User: The target is the histone family nucleoid-structuring protein H-NS from Halorhodospira: MTSKQLEAINLEAFTDQELDTLEKRVAKERKRRDRSRIEEAEREIRLVAAKYGIKLEEALSDLNGRTGPSRRRVPPKYRHPHDPDTTWSGRGRTPRWIQEWEQQGGSREELRIAH
The starting antibody Fv, numbered sequentially along each chain: VH: EVQLVQSGPELKKPGASVKVSCKASGYTFTRYTINWVRQAPGQGLEWMGWILTGTEIPTYADDFKGRFVFSLDTSVSTAYLQISSLKAEDTAVYYCERASKEDNWGQGTLVTVSS VL: DIQVTQSPSSLSASVGDRVTITCITSTDIDDKLNWYQQKPGKVPKLLISGASKLQPGVPSRFSGSGSGTDFTLTISSLQPEDVATYYCLQLYGRLLTFGQGTKVEIK

In silico complex, binder last:
């Protein structure tokens, strides 16, 4: 689509319902593109790690240590029910997966990590 | 190597009870949620519910509230499914599955309920 | 509860055909959808997680797409070993739901 085609779109001719539909379609395409970019970046990062004989998880762990405060990591307190590699320390901003769990009638205490 | 080994087939009469075991090995048992899935003969997969192994808290799908009980023995890394007051329609293969991005299913346990 | 409608319930196609299977959910589940393959007499096998992430060892002819409420599993060139029943699973939140399944056969 060229700049001329975008300028030719007459938004005033659309009904409110058509505008809502267009907005939803744009949002959906943006979300698809974001996911596609993340997946591509993930593949490239794994390839680079593999090139140097390094596991991705080890490289990311070291990087997180360098970009955060020069202090030891806070131990995790809660674990995601479907993805055990996703955890939360219980400190700071509540993750979306905890918010969603609680919105669906769960308690975050159900997700506590056993010792 | 991650393994989920289920107990053998059961032949039961209506009104009886059955307890299916799912013994896990090769990983930290309390780190992963255990799903229970039913498949009646010639039918599709049906999610029965799960048990959070860290806190031992079960959640049941609506059709499985009542006669179906999930439990754990973490000392032997084993999950259990108990079905009471068996009915002919309980005849199915019952699977345990470890919730993760990896694919780990038990081999299934056939429970046959016949007069 | 989140309802999942999987279609078609069965299909028959020739070797080499492109096959598509659709799952539609009653609410927006983001990308929280898995695809499973179950061959006759076998346990289910995870093909795709997170709507689009292909599992290790799964042939590249399998792909998944979609987010929100509309999801598609595609087999770009059907092979004889792909004869199976395919299921989607929505895993948004606390209650999970399988689609009804799609039986794929070779003509």
């Amino acid at each position: 689509m060229t700049s001329k085609q975008l300028e030719a779109i007459n938004l005033e001719a659309f009904t409110d319902q058509e505008l809502d539909t267009l907005e939803k379609r744009v949002a959906k395409e943006r979300k698809r593109r974001d996911r596609s970019r993340i997946e591509e970046a993930e593949r490239e990062i794994r390839l680079v790690a593999a090139k140097y004989g390094i596991k991705l998880e080890e490289a990311l762990s070291d990087l997180n240590g360098r970009t955060g405060p020069s202090r030891r990591r806070v131990p995790p307190k809660y674990r995601h029910p479907h993805d055990p590699d996703t955890t939360w320390s219980g400190r700071g901003r509540t993750p979306r997966w905890i918010q969603e769990w609680e919105q669906q009638g769960g308690s975050r205490e159900e997700l506590r990590i056993a010792h | 190597e991650v393994q989920l080994v289920q107990s053998g087939p059961e032949l039961k009469k209506p009104g009886a009870s059955v307890k299916v075991s799912c013994k896990a090995s090769g990983y930290t048992f309390t780190r992963y949620t255990i799903n229970w899935v039913r498949q009646a003969p010639g039918q599709g997969l049906e999610w029965m519910g799960w048990i959070l192994t860290g806190t031992e808290i079960p959640t049941y799908a609506d059709d499985f509230k009542g006669r179906f009980v999930f439990s754990l023995d973490t000392s032997v890394s084993t999950a259990y499914l108990q079905i009471s007051s068996l009915k002919a329609e309980d005849t199915a293969v019952y699977y345990c599955e470890r919730a993760s991005k990896e694919d780990n299913w038990g081999q299934g346990t056939l429970v046959t309920v016949s007069s | 509860d989140i309802q999942v409608t999987q279609s078609p319930s069965s299909l028959s196609a020739s070797v080499g055909d492109r096959v598509t299977i659709t799952c539609i959910t009653s609410t927006d589940i983001d990308d929280k959808l898995n695809w499973y393959q179950q061959k006759p007499g076998k346990v289910p096998k995870l093909l795709i997680s997170g709507a689009s992430k292909l599992q290790p060892g799964v042939p590249s002819r399998f792909s998944g797409s979609g987010s929100g409420t509309d999801f598609t599993l595609t087999i770009s060139s059907l092979q004889p070993e792909d004869v199976a029943t395919y299921y989607c699973l929505q895993l948004y939140g606390r209650l999970l739901t399988f689609g009804q399944g799609t039986k794929v056969e070779i003509k």

Advisor: Every structure here, and every gain or loss in binding, is a computational estimate rather than a measurement.

User: What happens with VH Tyr32 to Phe plus VL Gly93 to Phe?

Advisor: This mutant is predicted to bind more weakly. VH Phe32 in CDR-H1 still rests against target Pro84. In CDR-L3, VL Phe93 meets target Gln104 but loses glycine's backbone hydrogen bond to target His82. That may be the cost, though the mutations are not separated.

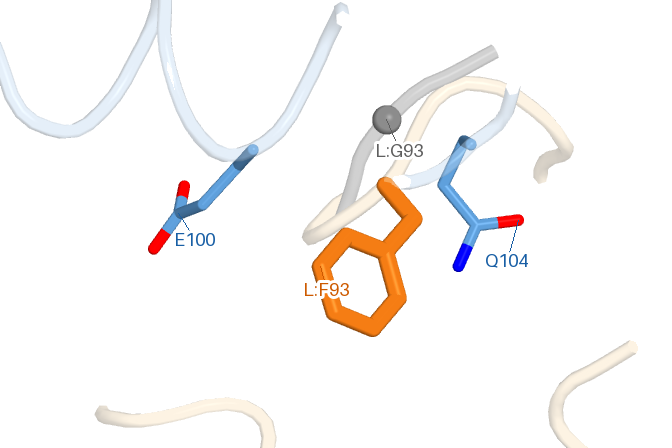
VL Gly93 to Phe near target Glu100 and Gln104, with old side chains gray, new ones orange and target residues blue. Each close-up shows one of several predicted models, with close polar atoms joined by dashes; some don't hold up in repeat predictions, and the text doesn't count them.

User: How about VL Tyr92 to Thr with VL Arg94 to Ala?

Advisor: The pair is predicted to diminish binding sharply, leaving no reliable pose. In the baseline, VL Tyr92 lies against target Glu100. VL Arg94 touches target Trp101, Gln104, Gly105 and Gly106 and forms a salt bridge with Glu110. Alanine has neither that reach nor that charge, which plausibly contributes.

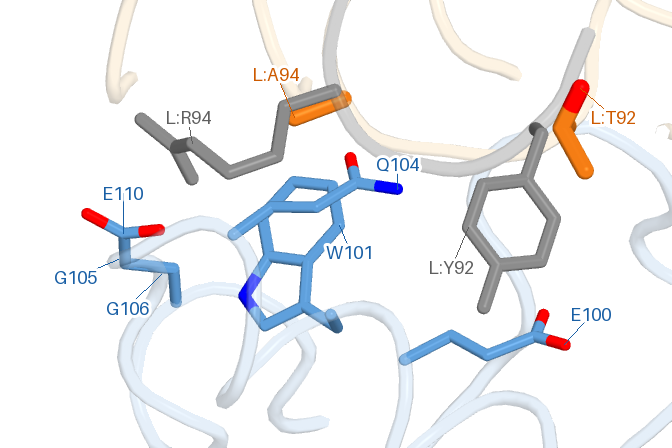
VL Tyr92 to Thr and Arg94 to Ala, with target Glu100, Trp101, Gln104 and Glu110.

User: And VH Tyr32 to Leu with VH Trp50 to Ile?

Advisor: Much weaker binding is predicted. VH Leu32 loses steady contact with target Pro84. In CDR-H2, VH Trp50 covers target Pro81, His82 and Trp101, whereas isoleucine only grazes the first two. The pose shifts, and VH Arg31 and Thr33 lose contacts too. Either mutation could be responsible.

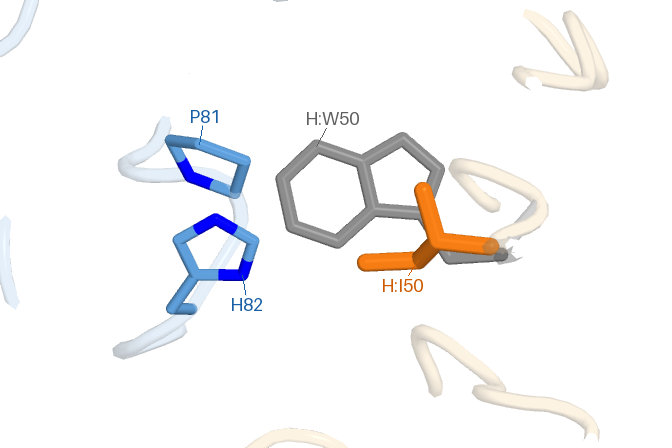
VH Trp50 to Ile beside target Pro81 and His82, with the old binder overlaid on the new pose.

User: What about VH Gly54 to Asp and VL Leu96 to Pro?

Advisor: They are predicted to diminish binding greatly, and the complex cannot be placed with confidence. VH Gly54 skims target Arg112 and Ala114, while VL Leu96 sits against target His82. Proline could distort CDR-L3, or aspartate could strain a CDR-H2 turn suited to glycine.

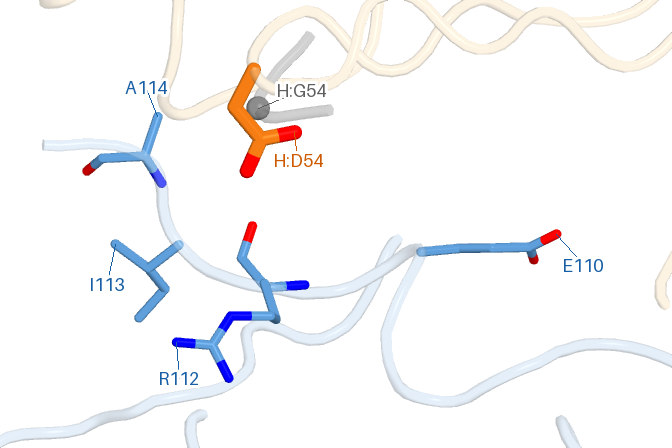
VH Gly54 to Asp, overlaid on the earlier pose, near target Glu110, Arg112, Ile113 and Ala114.

User: Suppose VH Tyr32 to Leu comes with VH Ile57 to Thr?

Advisor: That mutant is predicted to bind far more weakly, with no dependable pose. VH Tyr32 contacts target Pro84 and VH Ile57 contacts target Glu110, so the smaller replacements may loosen both spots.

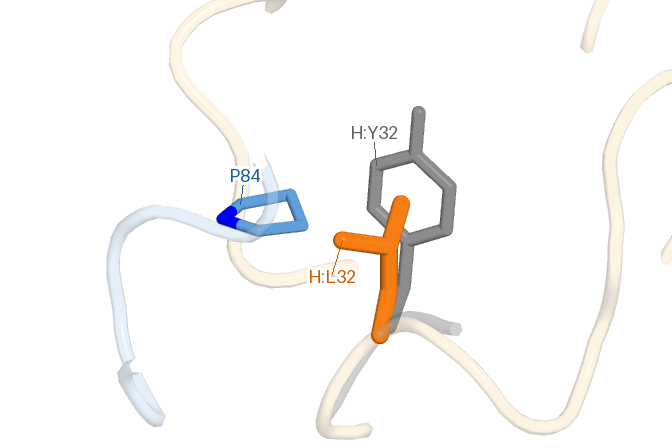
VH Tyr32 to Leu, overlaid on the earlier pose, beside target Pro84.

User: What do VH Arg31 to Trp and VH Ala99 to Lys do?

Advisor: They are predicted to diminish binding severely, and the pose is uncertain. VH Arg31 forms a salt bridge with target Asp85 that tryptophan cannot make. VH Ala99 in CDR-H3 lies just beside target Pro81, His82 and Pro84, where lysine may not fit.

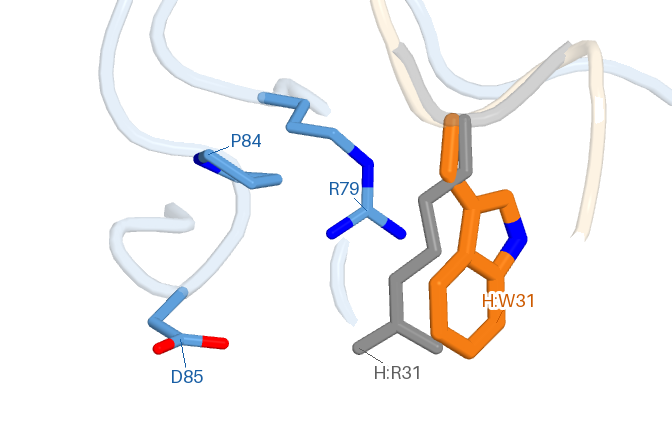
VH Arg31 to Trp near target Arg79, Pro84 and Asp85.

User: And VL Tyr92 to Asn?

Advisor: This is predicted to boost binding, and it becomes the baseline. Tyrosine simply leans on target Glu100. Asparagine keeps that contact, adds a hydrogen bond to it, and bonds through its backbone to target Gln104. A short amide seems to suit this polar helix face better than a large ring.

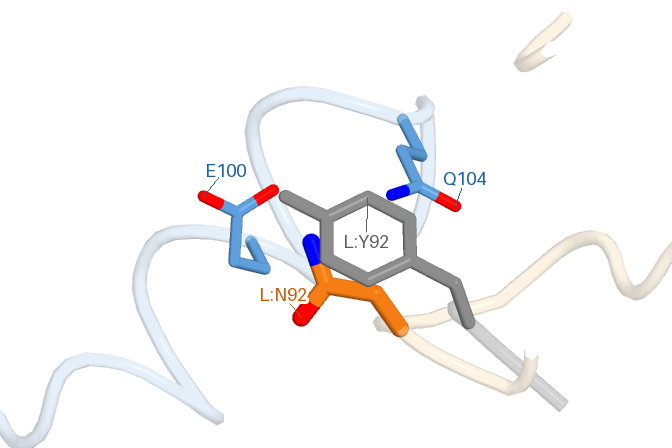
VL Tyr92 to Asn with target Glu100 and Gln104.

User: What about VL Asp30 to Lys with VL Arg94 to Lys?

Advisor: The mutant is predicted to bind more weakly. VL Lys30 in CDR-L1 gains a salt bridge with target Glu100, but puts a positive charge where aspartate lay near target Arg96. VL Lys94 keeps the bridge to target Glu110 while touching Gln104 and Gly105 less. VH Trp50 and VL Leu96 lose target His82, although VH Ala99 gains it. The contacts single out neither mutation.

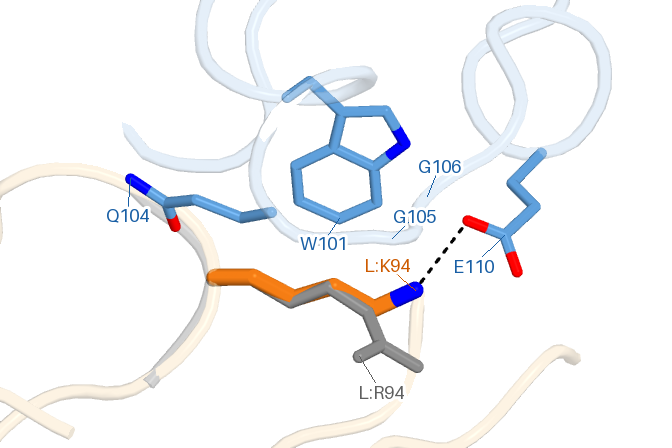
VL Arg94 to Lys near target Trp101, Gln104 and Glu110, with the old binder overlaid on the new pose.

User: How do VH Tyr32 to Val and VL Leu96 to Pro fare?

Advisor: Binding is predicted to fall steeply, with no trustworthy pose. The original side chains cover target Pro84 and His82 respectively, so shortening both may undermine the hold on that loop.

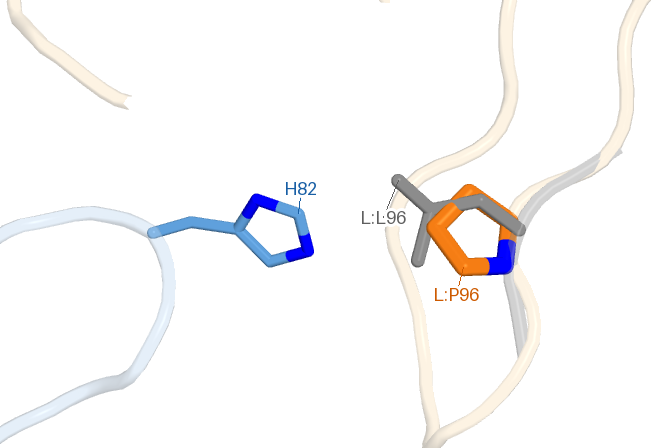
VL Leu96 to Pro, overlaid on the earlier pose, beside target His82.

User: And VH Thr33 to Trp?

Advisor: It is predicted to diminish binding greatly, and no convincing complex emerges. VH Thr33 hydrogen-bonds to the backbone of target Pro81. A bulky indole probably cannot keep that bond or fit the space.

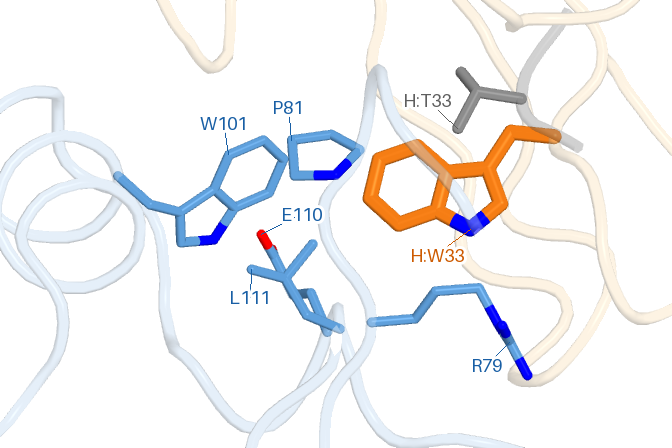
VH Thr33 to Trp among target Arg79, Pro81, Trp101, Glu110 and Leu111.

User: What does VL Gly93 to Trp do?

Advisor: Weaker binding is predicted. The glycine sits lightly among target His82, Glu100, Trp101 and Gln104. Tryptophan presses on Gln104, and VL Arg94 loses its hydrogen bond to that residue's backbone. Together with the earlier phenylalanine mutant, this suggests large rings disturb the loop's fit.

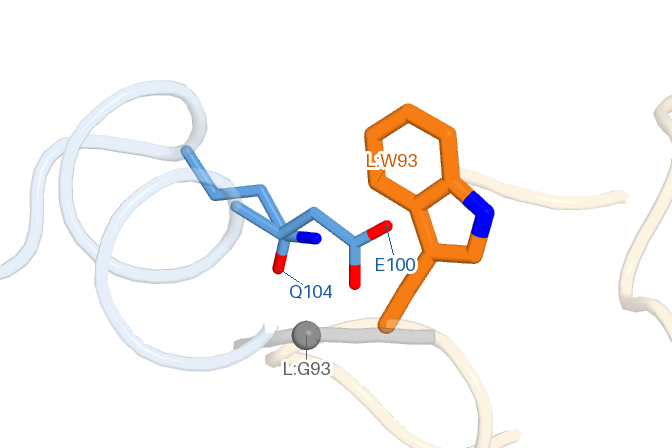
VL Gly93 to Trp near target Glu100 and Gln104.

User: And VH Leu52 to Asp?

Advisor: This mutant is predicted to bind much more weakly, without a credible pose. VH Leu52 nestles against target Trp101, Glu110 and Leu111. Aspartate would put a negative charge on a largely hydrophobic patch beside a glutamate, a likely reason for the loss.

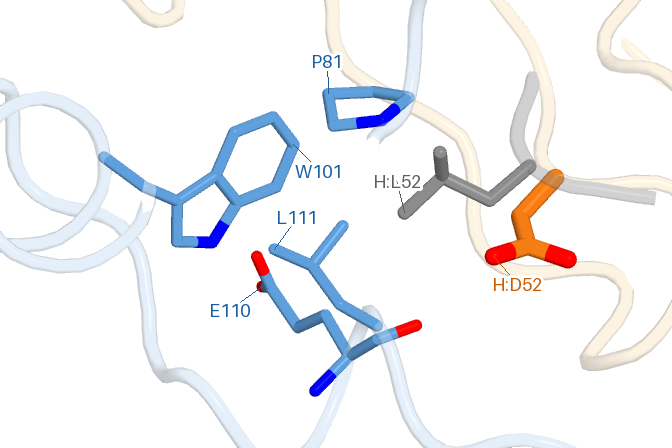
VH Leu52 to Asp, overlaid on the earlier pose, near target Pro81, Trp101, Glu110 and Leu111.

User: What about VH Tyr32 to Gln with VL Leu91 to Arg?

Advisor: Together they are predicted to diminish binding sharply, leaving the pose unresolved. VH Tyr32 meets target Pro84 and VL Leu91 meets target His82. Flexible polar side chains may replace that packing poorly, though their shares are unknown.

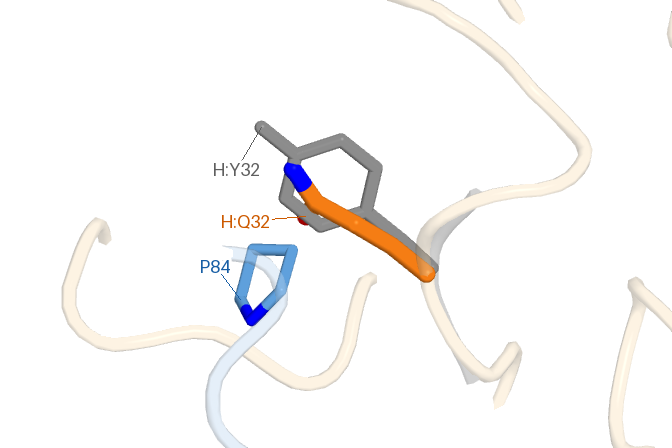
VH Tyr32 to Gln beside target Pro84.

User: How about VH Arg31 to Tyr and VL Leu95 to Tyr?

Advisor: The combination is predicted to bind more weakly. VH Tyr31 touches target Arg79 and Ile113 but gives up the Asp85 salt bridge. VL Tyr95 lacks leucine's backbone hydrogen bond to target Gln104, and VL Arg94 loses contacts with target Gln104 and Gly105. Either set of losses could matter.

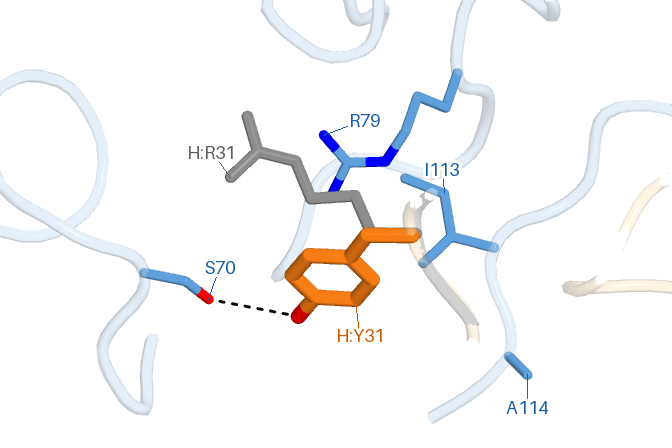
VH Arg31 to Tyr near target Ser70, Arg79, Ile113 and Ala114, with the old binder overlaid on the new pose.

User: And VH Thr33 to Asn with VL Arg94 to Lys?

Advisor: These are predicted to boost binding, and both join the baseline. VH Asn33 preserves the hydrogen bond to target Pro81's backbone. VL Lys94 retains target Trp101, Gly106, the Glu110 salt bridge and its backbone bond to Gln104. No new contact explains the gain, and VH Leu52 even loses target Leu111. Lysine is evidently acceptable here, which casts suspicion on VL Asp30 to Lys in the earlier pair.

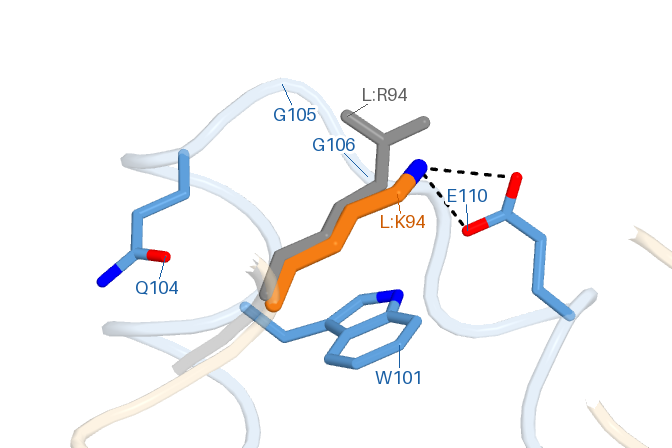
VL Arg94 to Lys near target Trp101, Gln104 and Glu110, with the old binder overlaid on the new pose.

User: What about VH Trp50 to Ile with VL Leu95 to Tyr?

Advisor: This mutant is predicted to bind more tightly, so both mutations are kept. VH Ile50 only brushes target Pro81 and His82, but VH Leu52 regains target Leu111. VL Tyr95 keeps the backbone hydrogen bond to target Gln104 and now lies against that residue. Each mutation appeared earlier in a losing pair, so partners and background seem to matter, and neither gets sole credit.

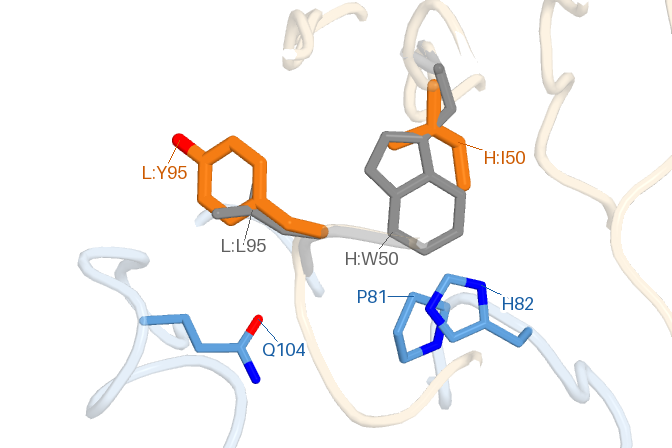
VH Trp50 to Ile and VL Leu95 to Tyr near target Pro81, His82 and Gln104, with the old binder overlaid on the new pose.

User: Which design is best overall?

Advisor: The latest baseline, which is predicted to bind far more tightly than the start and has a confidently modelled interface. It carries VH Asn33 and Ile50, with VL Asn92, Lys94 and Tyr95: VH: EVQLVQSGPELKKPGASVKVSCKASGYTFTRYNINWVRQAPGQGLEWMGIILTGTEIPTYADDFKGRFVFSLDTSVSTAYLQISSLKAEDTAVYYCERASKEDNWGQGTLVTVSS VL: DIQVTQSPSSLSASVGDRVTITCITSTDIDDKLNWYQQKPGKVPKLLISGASKLQPGVPSRFSGSGSGTDFTLTISSLQPEDVATYYCLQLNGKYLTFGQGTKVEIK

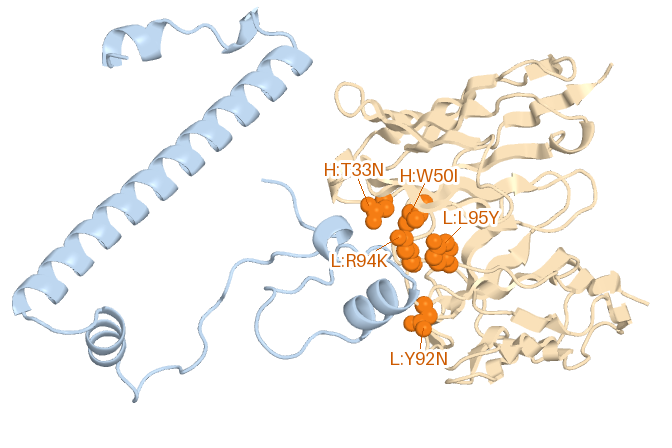
The final complex, with the target pale blue, the binder pale orange and changed side chains as orange spheres.

User: What does this target want from a binder?

Advisor: Along the target loop from Pro81 to Asp85, the predictions favor a small hydrogen-bonding residue at VH 33, tyrosine at VH 32, and leucines at VL 91 and 96 against His82. VH Arg31 and Lys101 pair with target Asp85 and Asp83. Among these, only VH 33 is tested alone.

On the target's helices, they favor hydrophobic VH Leu52 against Trp101 and Leu111, an amide at VL 92 for Glu100, and a positive side chain at VL 94 for Glu110. The CDR-L3 backbone bonds to target Gln104, and in the final model VL Asp28 and Asp30 pair with target Arg96.

The single mutations argue against bulky rings at VH 33 or VL 93 and a negative charge at VH 52. Proline at VL 96 and replacements for VH Arg31 or Tyr32 also look unfavorable, though that evidence comes only from pairs.